The target is a bacterial DUF721 domain-containing protein.

Target sequence: MFEPAKNFMFTATSKYKLDDVAMGALICERTRRLIAADYPNFSALWAPLKFKSGSLTIRAQGSSGAELFMQTQTLLLKIQALDLPEKVEHIKIVKV

Starting nanobody, numbered sequentially along the chain: EVQLVESGGGLVQAGGSLRLSCVASGINVDLNQMAWYRQPPGNERDWVATIYEDMTQYADSVKGRFTVSRDNAKNTLYLQMNSLEPEDTATYYCWDFDNEIWGQGTLVTVSS

Computed backbone of the complex, before any changes:
């Protein structure tokens, strides 16, 4: 009887390819979930819009933009700790 | 064309001060989200400070010693660096979040 050998890669660095639209959607959705978990009072106010070339754009409603600015580096470190295929290097804030 | 040009770096003794400038063209420094980063020799680029509108934020390692500001008439971003330490030795870069561009950098060397 042959026993198959399995080598699994369970990693943040999974080597799969997504097109740019799917990559952006994944990063934005994972960021939305992180915001809902760690910043619940802002989950309706901070909306990830797009990701391109290391920059994640987050829309902030009204005065919540100032709080997002103050939280930017903490949020960025939390995002970088997620198991994402590409690194988020910058958070761009868009106010409405 | 958007361009960022840093200047003001040099050799300074520990405890000294320097002011770095980042002159921008093709953008309005006052309106954009802008930052300073630094790259110590042999290391990756580290965030130093960000300015957006009238808000500023600083890395813990520079709080109380560094001040970011801007002069809208000169379209220039500044980094005032006081109480410099040898650990502040790095090439300093400005970054424009809106256009996603870097300057070419200016070297700061802090000698003990």
């Amino acid at each position: 009887m042959f026993e198959p050998a399995k080598n699994f890669m369970f990693t943040a660095t999974s080597k799969y390819k997504l097109d740019d639209v799917a990559m952006g959607a994944l990063i934005c959705e994972r960021t939305r979930r992180l915001i809902a978990a760690d910043y619940p009072n802002f989950s309706a106010l901070w909306a990830p819009l797009k990701f391109k070339s290391g920059s994640l754009t987050i829309r902030a409603q009204g005065s919540s933009g100032a709080e997002l600015f103050m939280q930017t580096q903490t949020l960025l470190l939390k995002i970088q700790a997620l198991d994402l295929p590409e690194k988020v290097e910058h958070i761009k804030i868009v106010k409405v | 064309e958007v361009q960022l040009v840093e200047s003001g770096g040099g050799l300074v003794q520990a405890g000294g001060s320097l002011r770095l400038s980042c002159v921008a063209s093709g953008i309005n420094v006052d309106l954009n989200q802008m930052a300073w980063y630094r790259q110590p020799p042999g290391n990756e680029r580290d965030w130093v400070a960000t300015i957006y509108e009238d808000m500023t934020q600083y890395a813990d390692s520079v709080k109380g010693r560094f001040t970011v500001s801007r002069d809208n008439a000169k379209n220039t971003l500044y980094l005032q660096m006081n109480s410099l330490e040898p650990e502040d030795t790095a090439t300093y870069y400005c970054w424009d979040f809106d256009n996603e561009i870097w300057g070419q950098g200016t070297l700061v060397t802090v000698s003990s």

Plausible as they may be, all the structures and binding effects described here are computed predictions, not measurements.

## Round 1: F97L

Our model suggests that F97L hinders recognition of the target. Phe97, in the nanobody's CDR3, rests against His90 and Ile91 on a target strand. Leucine loses His90 and only grazes Ile91 and Lys92, although the neighboring binder residue, Asp98, gains a backbone hydrogen bond to Lys92. Leucine is hydrophobic too, but it probably cannot replace the broad, flat face of a ring. The starting design remains the parent sequence.

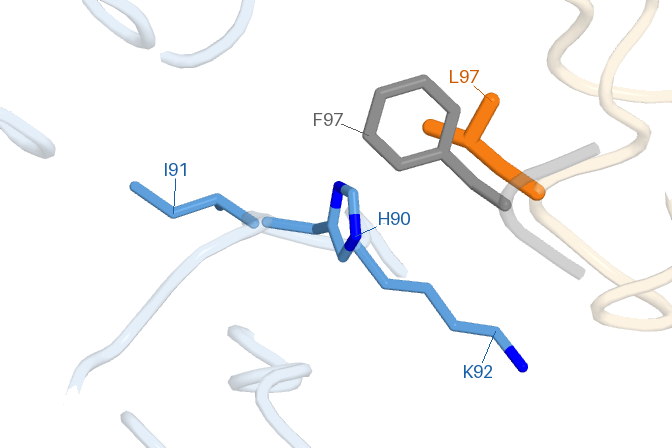
F97L beside target His90, Ile91 and Lys92, with the old side chain in gray, the new one in orange and the target's residues in blue. Each close-up shows one of several predicted models, with close polar atoms joined by dashes; a bond that most other predictions lack is treated as absent in the text.

## Round 2: Y52R

The Y52R change is predicted to hurt binding. The binder's Tyr52, in CDR2, lies against the target's Phe69, Ile93 and Lys95, bridging a helix and a strand. With arginine, the model cannot place the nanobody reliably, so the new contacts are unknown. A positive charge may be unwelcome beside two hydrophobic residues and a lysine. Tyr52 stays.

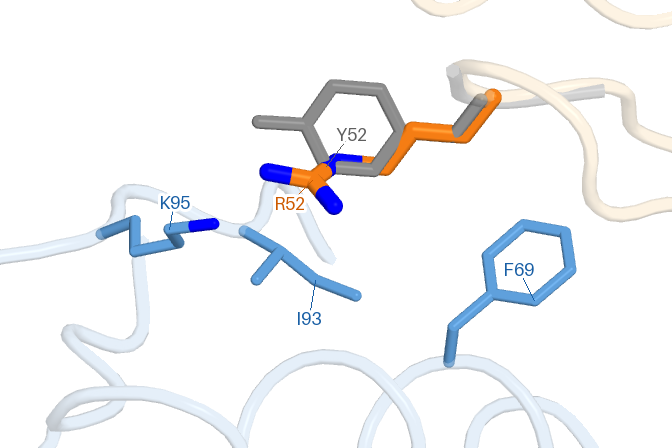
Y52R with target Phe69, Ile93 and Lys95.

## Round 3: Q33M

Upon Q33M, the complex is expected to form less readily. Gln33, in CDR1, hydrogen-bonds to the target's backbone at Ile91 and Ile93, as an amide is well equipped to do along an exposed strand. Methionine trades those bonds for nonpolar contact with target Phe69 and Ile93, and the binder's Tyr52 loses touch with target Lys95. In this parent sequence, the new packing apparently does not cover the losses, and the substitution is dropped.

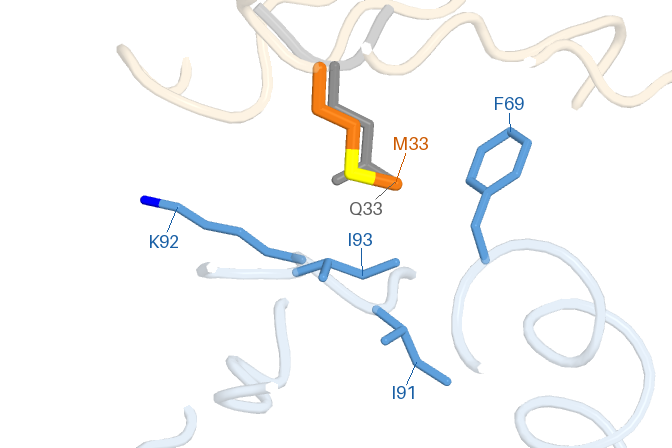
Q33M with target Phe69, Ile91, Lys92 and Ile93.

## Round 4: Q57N

Engineered into the parent sequence, Q57N tightens predicted binding. Gln57, in CDR2, leans on Phe69 and Met70 of the target helix and hydrogen-bonds to the Met70 backbone. Asparagine, one methylene shorter, still touches both residues but gives up the hydrogen bond.

The contacts alone do not explain the gain. A shorter amide may sit more comfortably against the helix, with less flexibility to lose on binding. Q57N is carried forward into the new parent sequence.

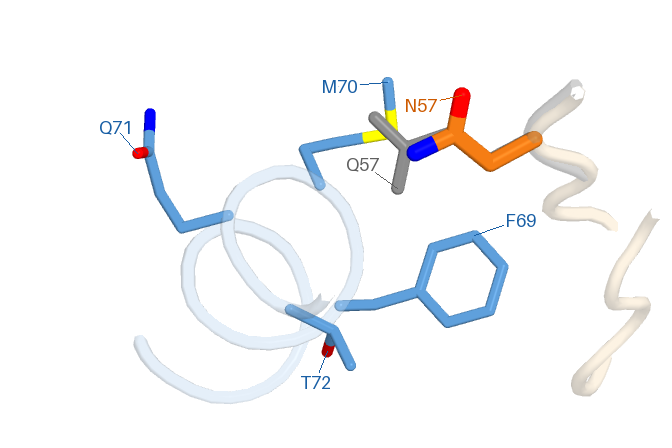
Q57N with target Phe69, Met70, Gln71 and Thr72.

## Round 5: F97H

The thing to know about F97H is that it weakens the modelled interaction. In the current parent sequence, Phe97 covers target His90, Ile91 and Lys92. Histidine retains only His90, and elsewhere the binder's Tyr52 loses its contact with target Ile93. Taken with the leucine result, this suggests that neither hydrophobicity nor aromaticity is enough alone: histidine has a ring, but a smaller and more polar one. Phe97 is kept.

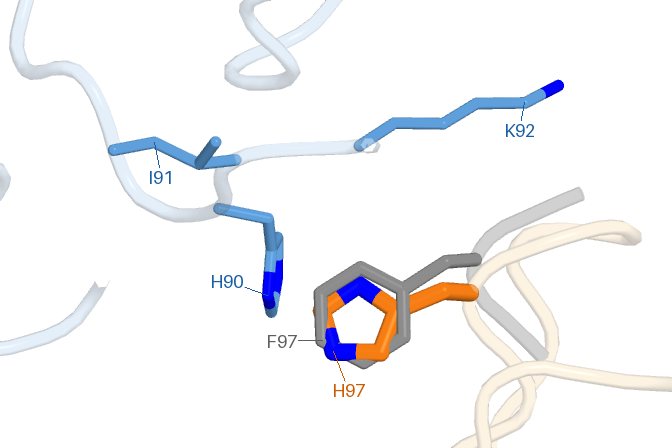
F97H with target His90, Ile91 and Lys92.

## Round 6: M55F

Our model suggests that M55F severely hinders recognition of the target. The binder's Met55, in CDR2, nestles against Ala66 and Phe69 on the target helix. The phenylalanine variant yields no dependable binding arrangement, so any explanation is tentative. Methionine can bend to follow a helix surface, whereas a rigid ring may find no room there. The parent sequence keeps Met55.

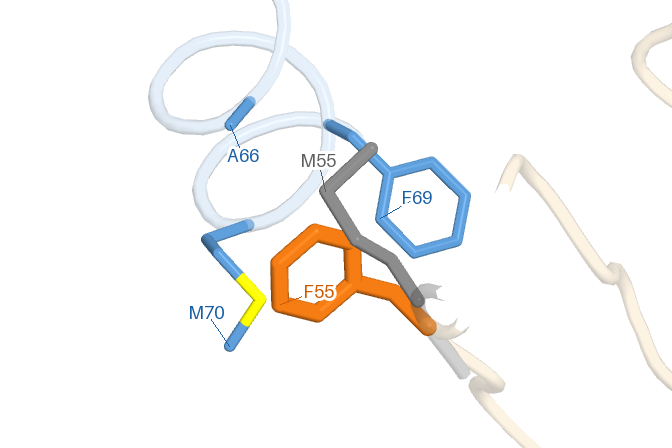
M55F with target Ala66, Phe69 and Met70.

## Round 7: W95L

The W95L change is about neutral for predicted binding. The binder's Trp95, in CDR3, sits against target His90, and leucine does the same. Elsewhere, the hydrogen bond from binder Glu100 to target Ser55 disappears. This position seems able to do its job with a smaller hydrophobic side chain, even though position 97, which meets the same histidine, is less forgiving. With no clear gain, Trp95 stays.

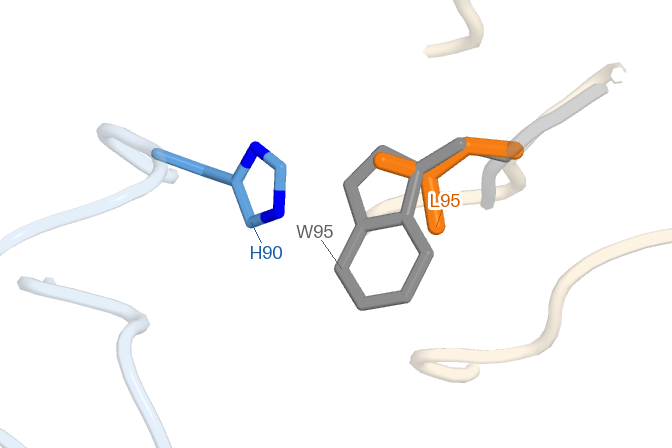
W95L with target His90.

## Round 8: N57D

Upon N57D, the complex is predicted to form less readily. The binder's Asn57 touches target Phe69 and Met70, while aspartate keeps only Phe69. The bond between binder Glu100 and target Ser55 is also lost, though that happened in round 7 without an evident penalty.

Asparagine and aspartate are nearly the same size, so charge is the likelier cause. A carboxylate is costly to strip of water, and these nonpolar neighbors offer nothing in return. Asn57 is retained.

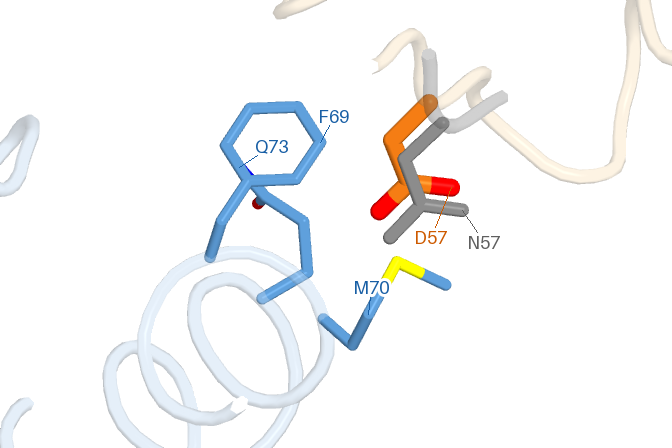
N57D with target Phe69, Met70 and Gln73.

## Round 9: T50W

Engineered into the parent sequence, T50W is expected to loosen binding sharply. Thr50 is a small CDR2 residue that touches target Phe69, which binder residues 52, 55 and 57 also contact. With tryptophan, the model settles on no trustworthy complex. The space around Phe69 is probably too crowded for so large a ring system, and Thr50 stays.

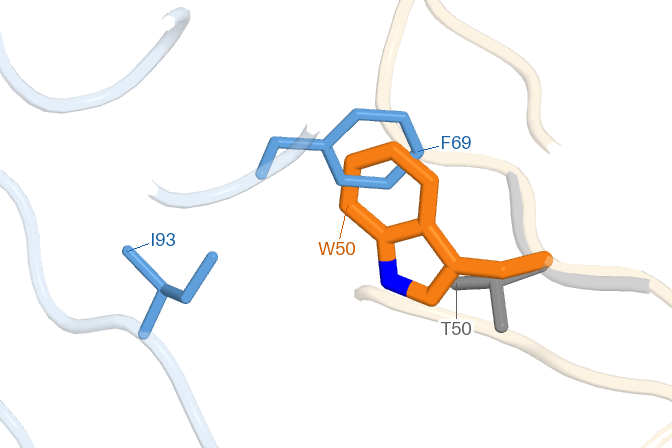
T50W, with the variant laid onto the earlier design's pose, beside target Phe69 and Ile93.

## Round 10: I51V

The thing to know about I51V is that it weakens the computed interaction. Ile51, in CDR2, makes only glancing contact with target Phe69, as does valine. The binder's Asn57 gains a hydrogen bond to the Phe69 backbone, while its Glu100 loses the one to target Ser55.

These changes offer no clear explanation. Ile51 may help support the CDR2 loop from within, in which case removing a methyl group could unsettle its neighbors. The substitution is not kept.

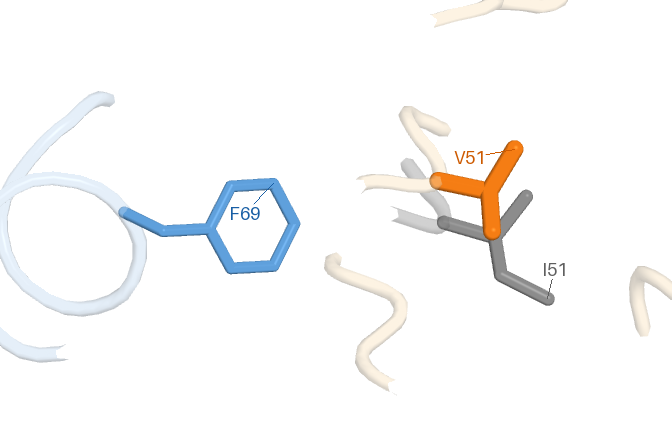
I51V with target Phe69.

## Round 11: Y52M

Our model suggests that Y52M enhances recognition of the target. Methionine at this CDR2 position reaches the same target residues as tyrosine: Phe69, Ile93 and Lys95. With the partners unchanged, the gain may lie in the quality of the fit. A flexible, uncharged chain can mold itself to Phe69, Ile93 and the hydrocarbon stem of the lysine. Arginine is also long and flexible, so its poor showing in round 2 points toward a need for nonpolar character. Met52 joins Asn57 in the parent sequence.

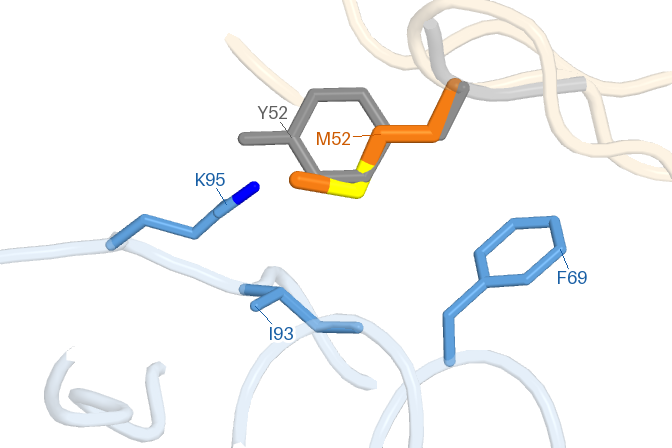
Y52M with target Phe69, Ile93 and Lys95.

## Round 12: E53W

The E53W change hurts binding in the model. The binder's Glu53, in CDR2, forms a salt bridge with target Lys95. Tryptophan lies against that lysine but cannot pair with its charge. Although aromatic rings can interact favorably with lysines, here the contact appears to be worth less than the salt bridge. Glu53 stays.

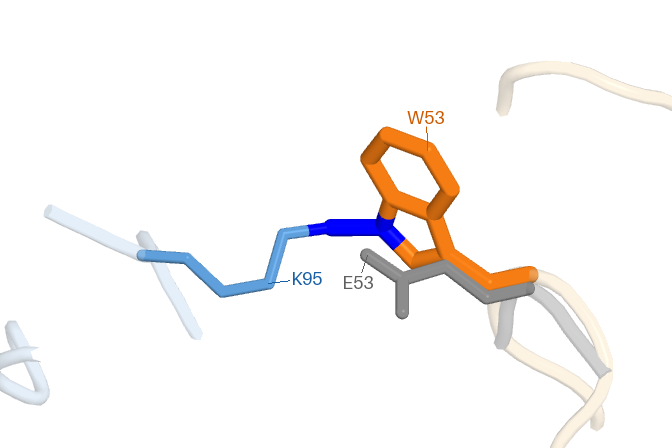
E53W with target Lys95.

## Round 13: Q33M

Upon Q33M, now made alongside Asn57 and Met52, the complex is predicted to form about as readily as before. Gln33 again gives up its hydrogen bonds to the backbone of target Ile91 and Ile93, and methionine this time contacts only Ile93.

The same substitution was unfavorable in round 3, where it also cost Tyr52 its contact with target Lys95. No such side effect appears here, which may account for the difference. A substitution is therefore worth judging in its current surroundings. With nothing gained, the parent sequence retains Gln33.

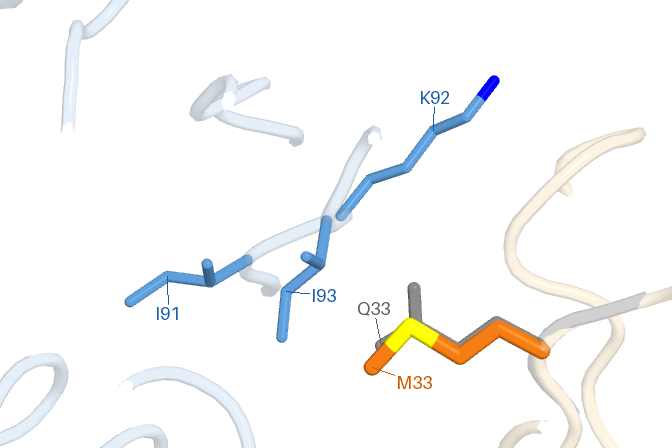
Q33M with target Ile91, Lys92 and Ile93.

## Round 14: E53T

Engineered into the parent sequence, E53T loosens predicted binding. Short, neutral threonine loses the salt bridge to target Lys95 and makes no lasting contact with the target. A large replacement and a small one have now both fallen short, and both remove the negative charge. That charge is probably what this position contributes, so Glu53 is kept.

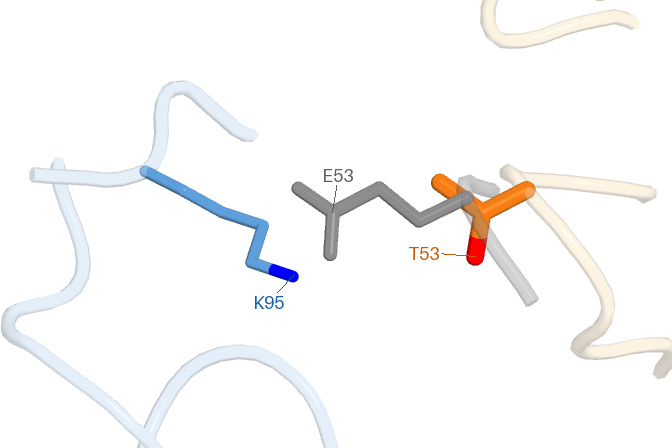
E53T with target Lys95.

## Round 15: E100R

The thing to know about E100R is that it is predicted to strengthen the interaction. In this parent sequence, CDR3's Glu100 only brushes target Lys52 and Ser55. Arginine settles against both, and the binder's Glu53 adds close packing to its salt bridge with target Lys95.

Charge alone would argue against this substitution, since it puts a positive group near Lys52. The longer side chain's added contact may outweigh the repulsion, especially if water screens the charges. Arg100 is carried forward with Met52 and Asn57.

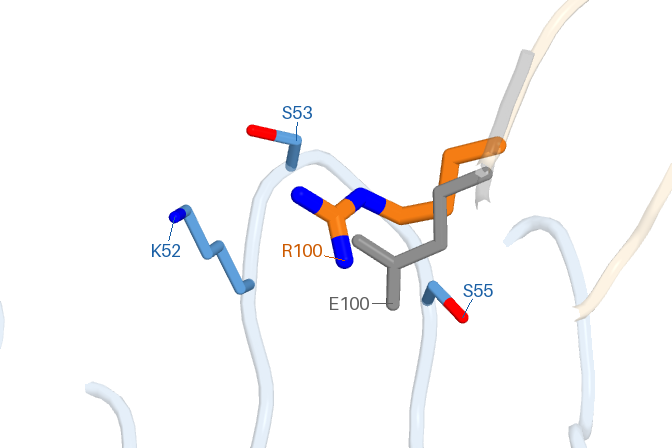
E100R with target Lys52, Ser53 and Ser55.

## Round 16: F97I

Our model suggests that F97I greatly hinders recognition of the target. Where Phe97 spans target His90, Ile91 and Lys92, isoleucine reaches only Lys92. The binder's Gln33 also loses its hydrogen bond to the Ile91 backbone, and new contacts from Gln33 to target Ile93 and from binder Asp98 to target Lys92 do not compensate. A side chain that branches close to the backbone seems a poor match for this stretch of strand. Phe97 remains.

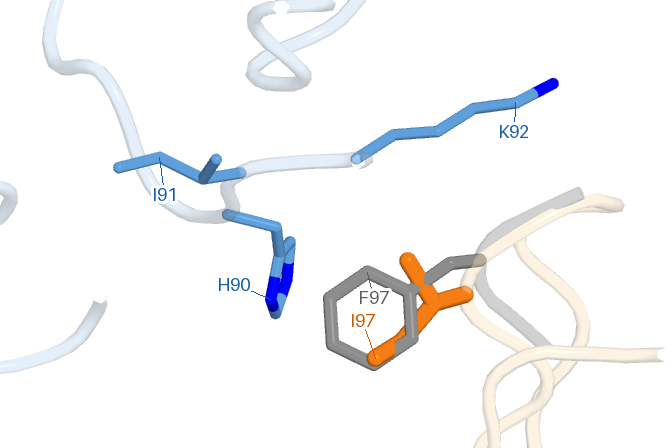
F97I with target His90, Ile91 and Lys92.

## Round 17: F97G

The F97G change is expected to hurt binding badly. Glycine removes the side chain that covered target His90, Ile91 and Lys92, leaving only faint contact with target Ser55 and Lys92. It may also make CDR3 floppier. Like the other replacements at this position, it suggests that a large, nonpolar ring is needed, and the parent sequence is unchanged.

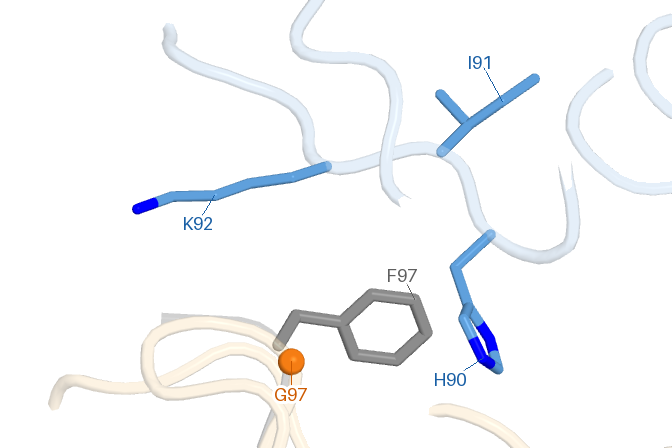
F97G with target His90, Ile91 and Lys92.

## The resulting design

The best design is the one from round 15, carrying Y52M/Q57N/E100R. It is predicted to bind far better than the starting nanobody, and its interface is modelled with confidence.

Final sequence: EVQLVESGGGLVQAGGSLRLSCVASGINVDLNQMAWYRQPPGNERDWVATIMEDMTNYADSVKGRFTVSRDNAKNTLYLQMNSLEPEDTATYYCWDFDNRIWGQGTLVTVSS

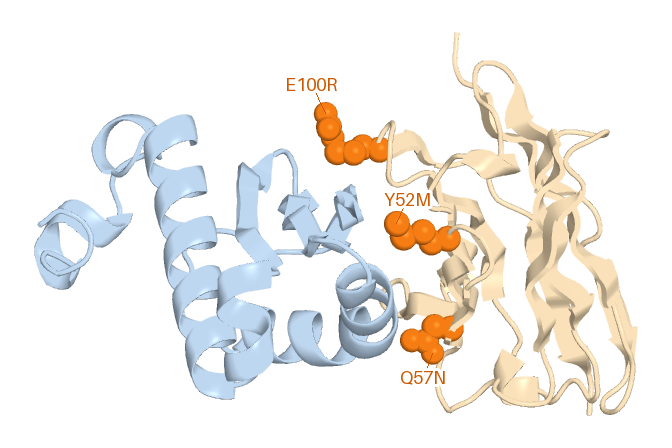
The whole final complex, with the target in pale blue, the binder in pale orange and the side chains that differ from the start as orange spheres.

## What this target wants

On the target helix, the predictions favor a close, uncharged fit around Phe69. CDR2 supplies it with a small Thr50, flexible methionines at 52 and 55, and a short, neutral amide at 57, while Ile51 is best left intact. Framework Trp47 adds contact with target Gln73.

Along the target strand, they favor phenylalanine at binder position 97, covering His90 through Lys92. The binder's Tyr37, Trp95 and Trp102 also gather around His90, though leucine is tolerated at 95. Gln33 hydrogen-bonds to the strand's backbone, and methionine there is at best a match for it. Target Lys95 calls for an acidic partner at binder position 53, while target Lys52 and Ser55 accept a long arginine at 100 despite the like charge.

The predictions argue against bulky rings at binder positions 50 and 55, a positive charge at 52, a negative charge at 57, loss of the acid at 53, and smaller or more polar replacements for Phe97.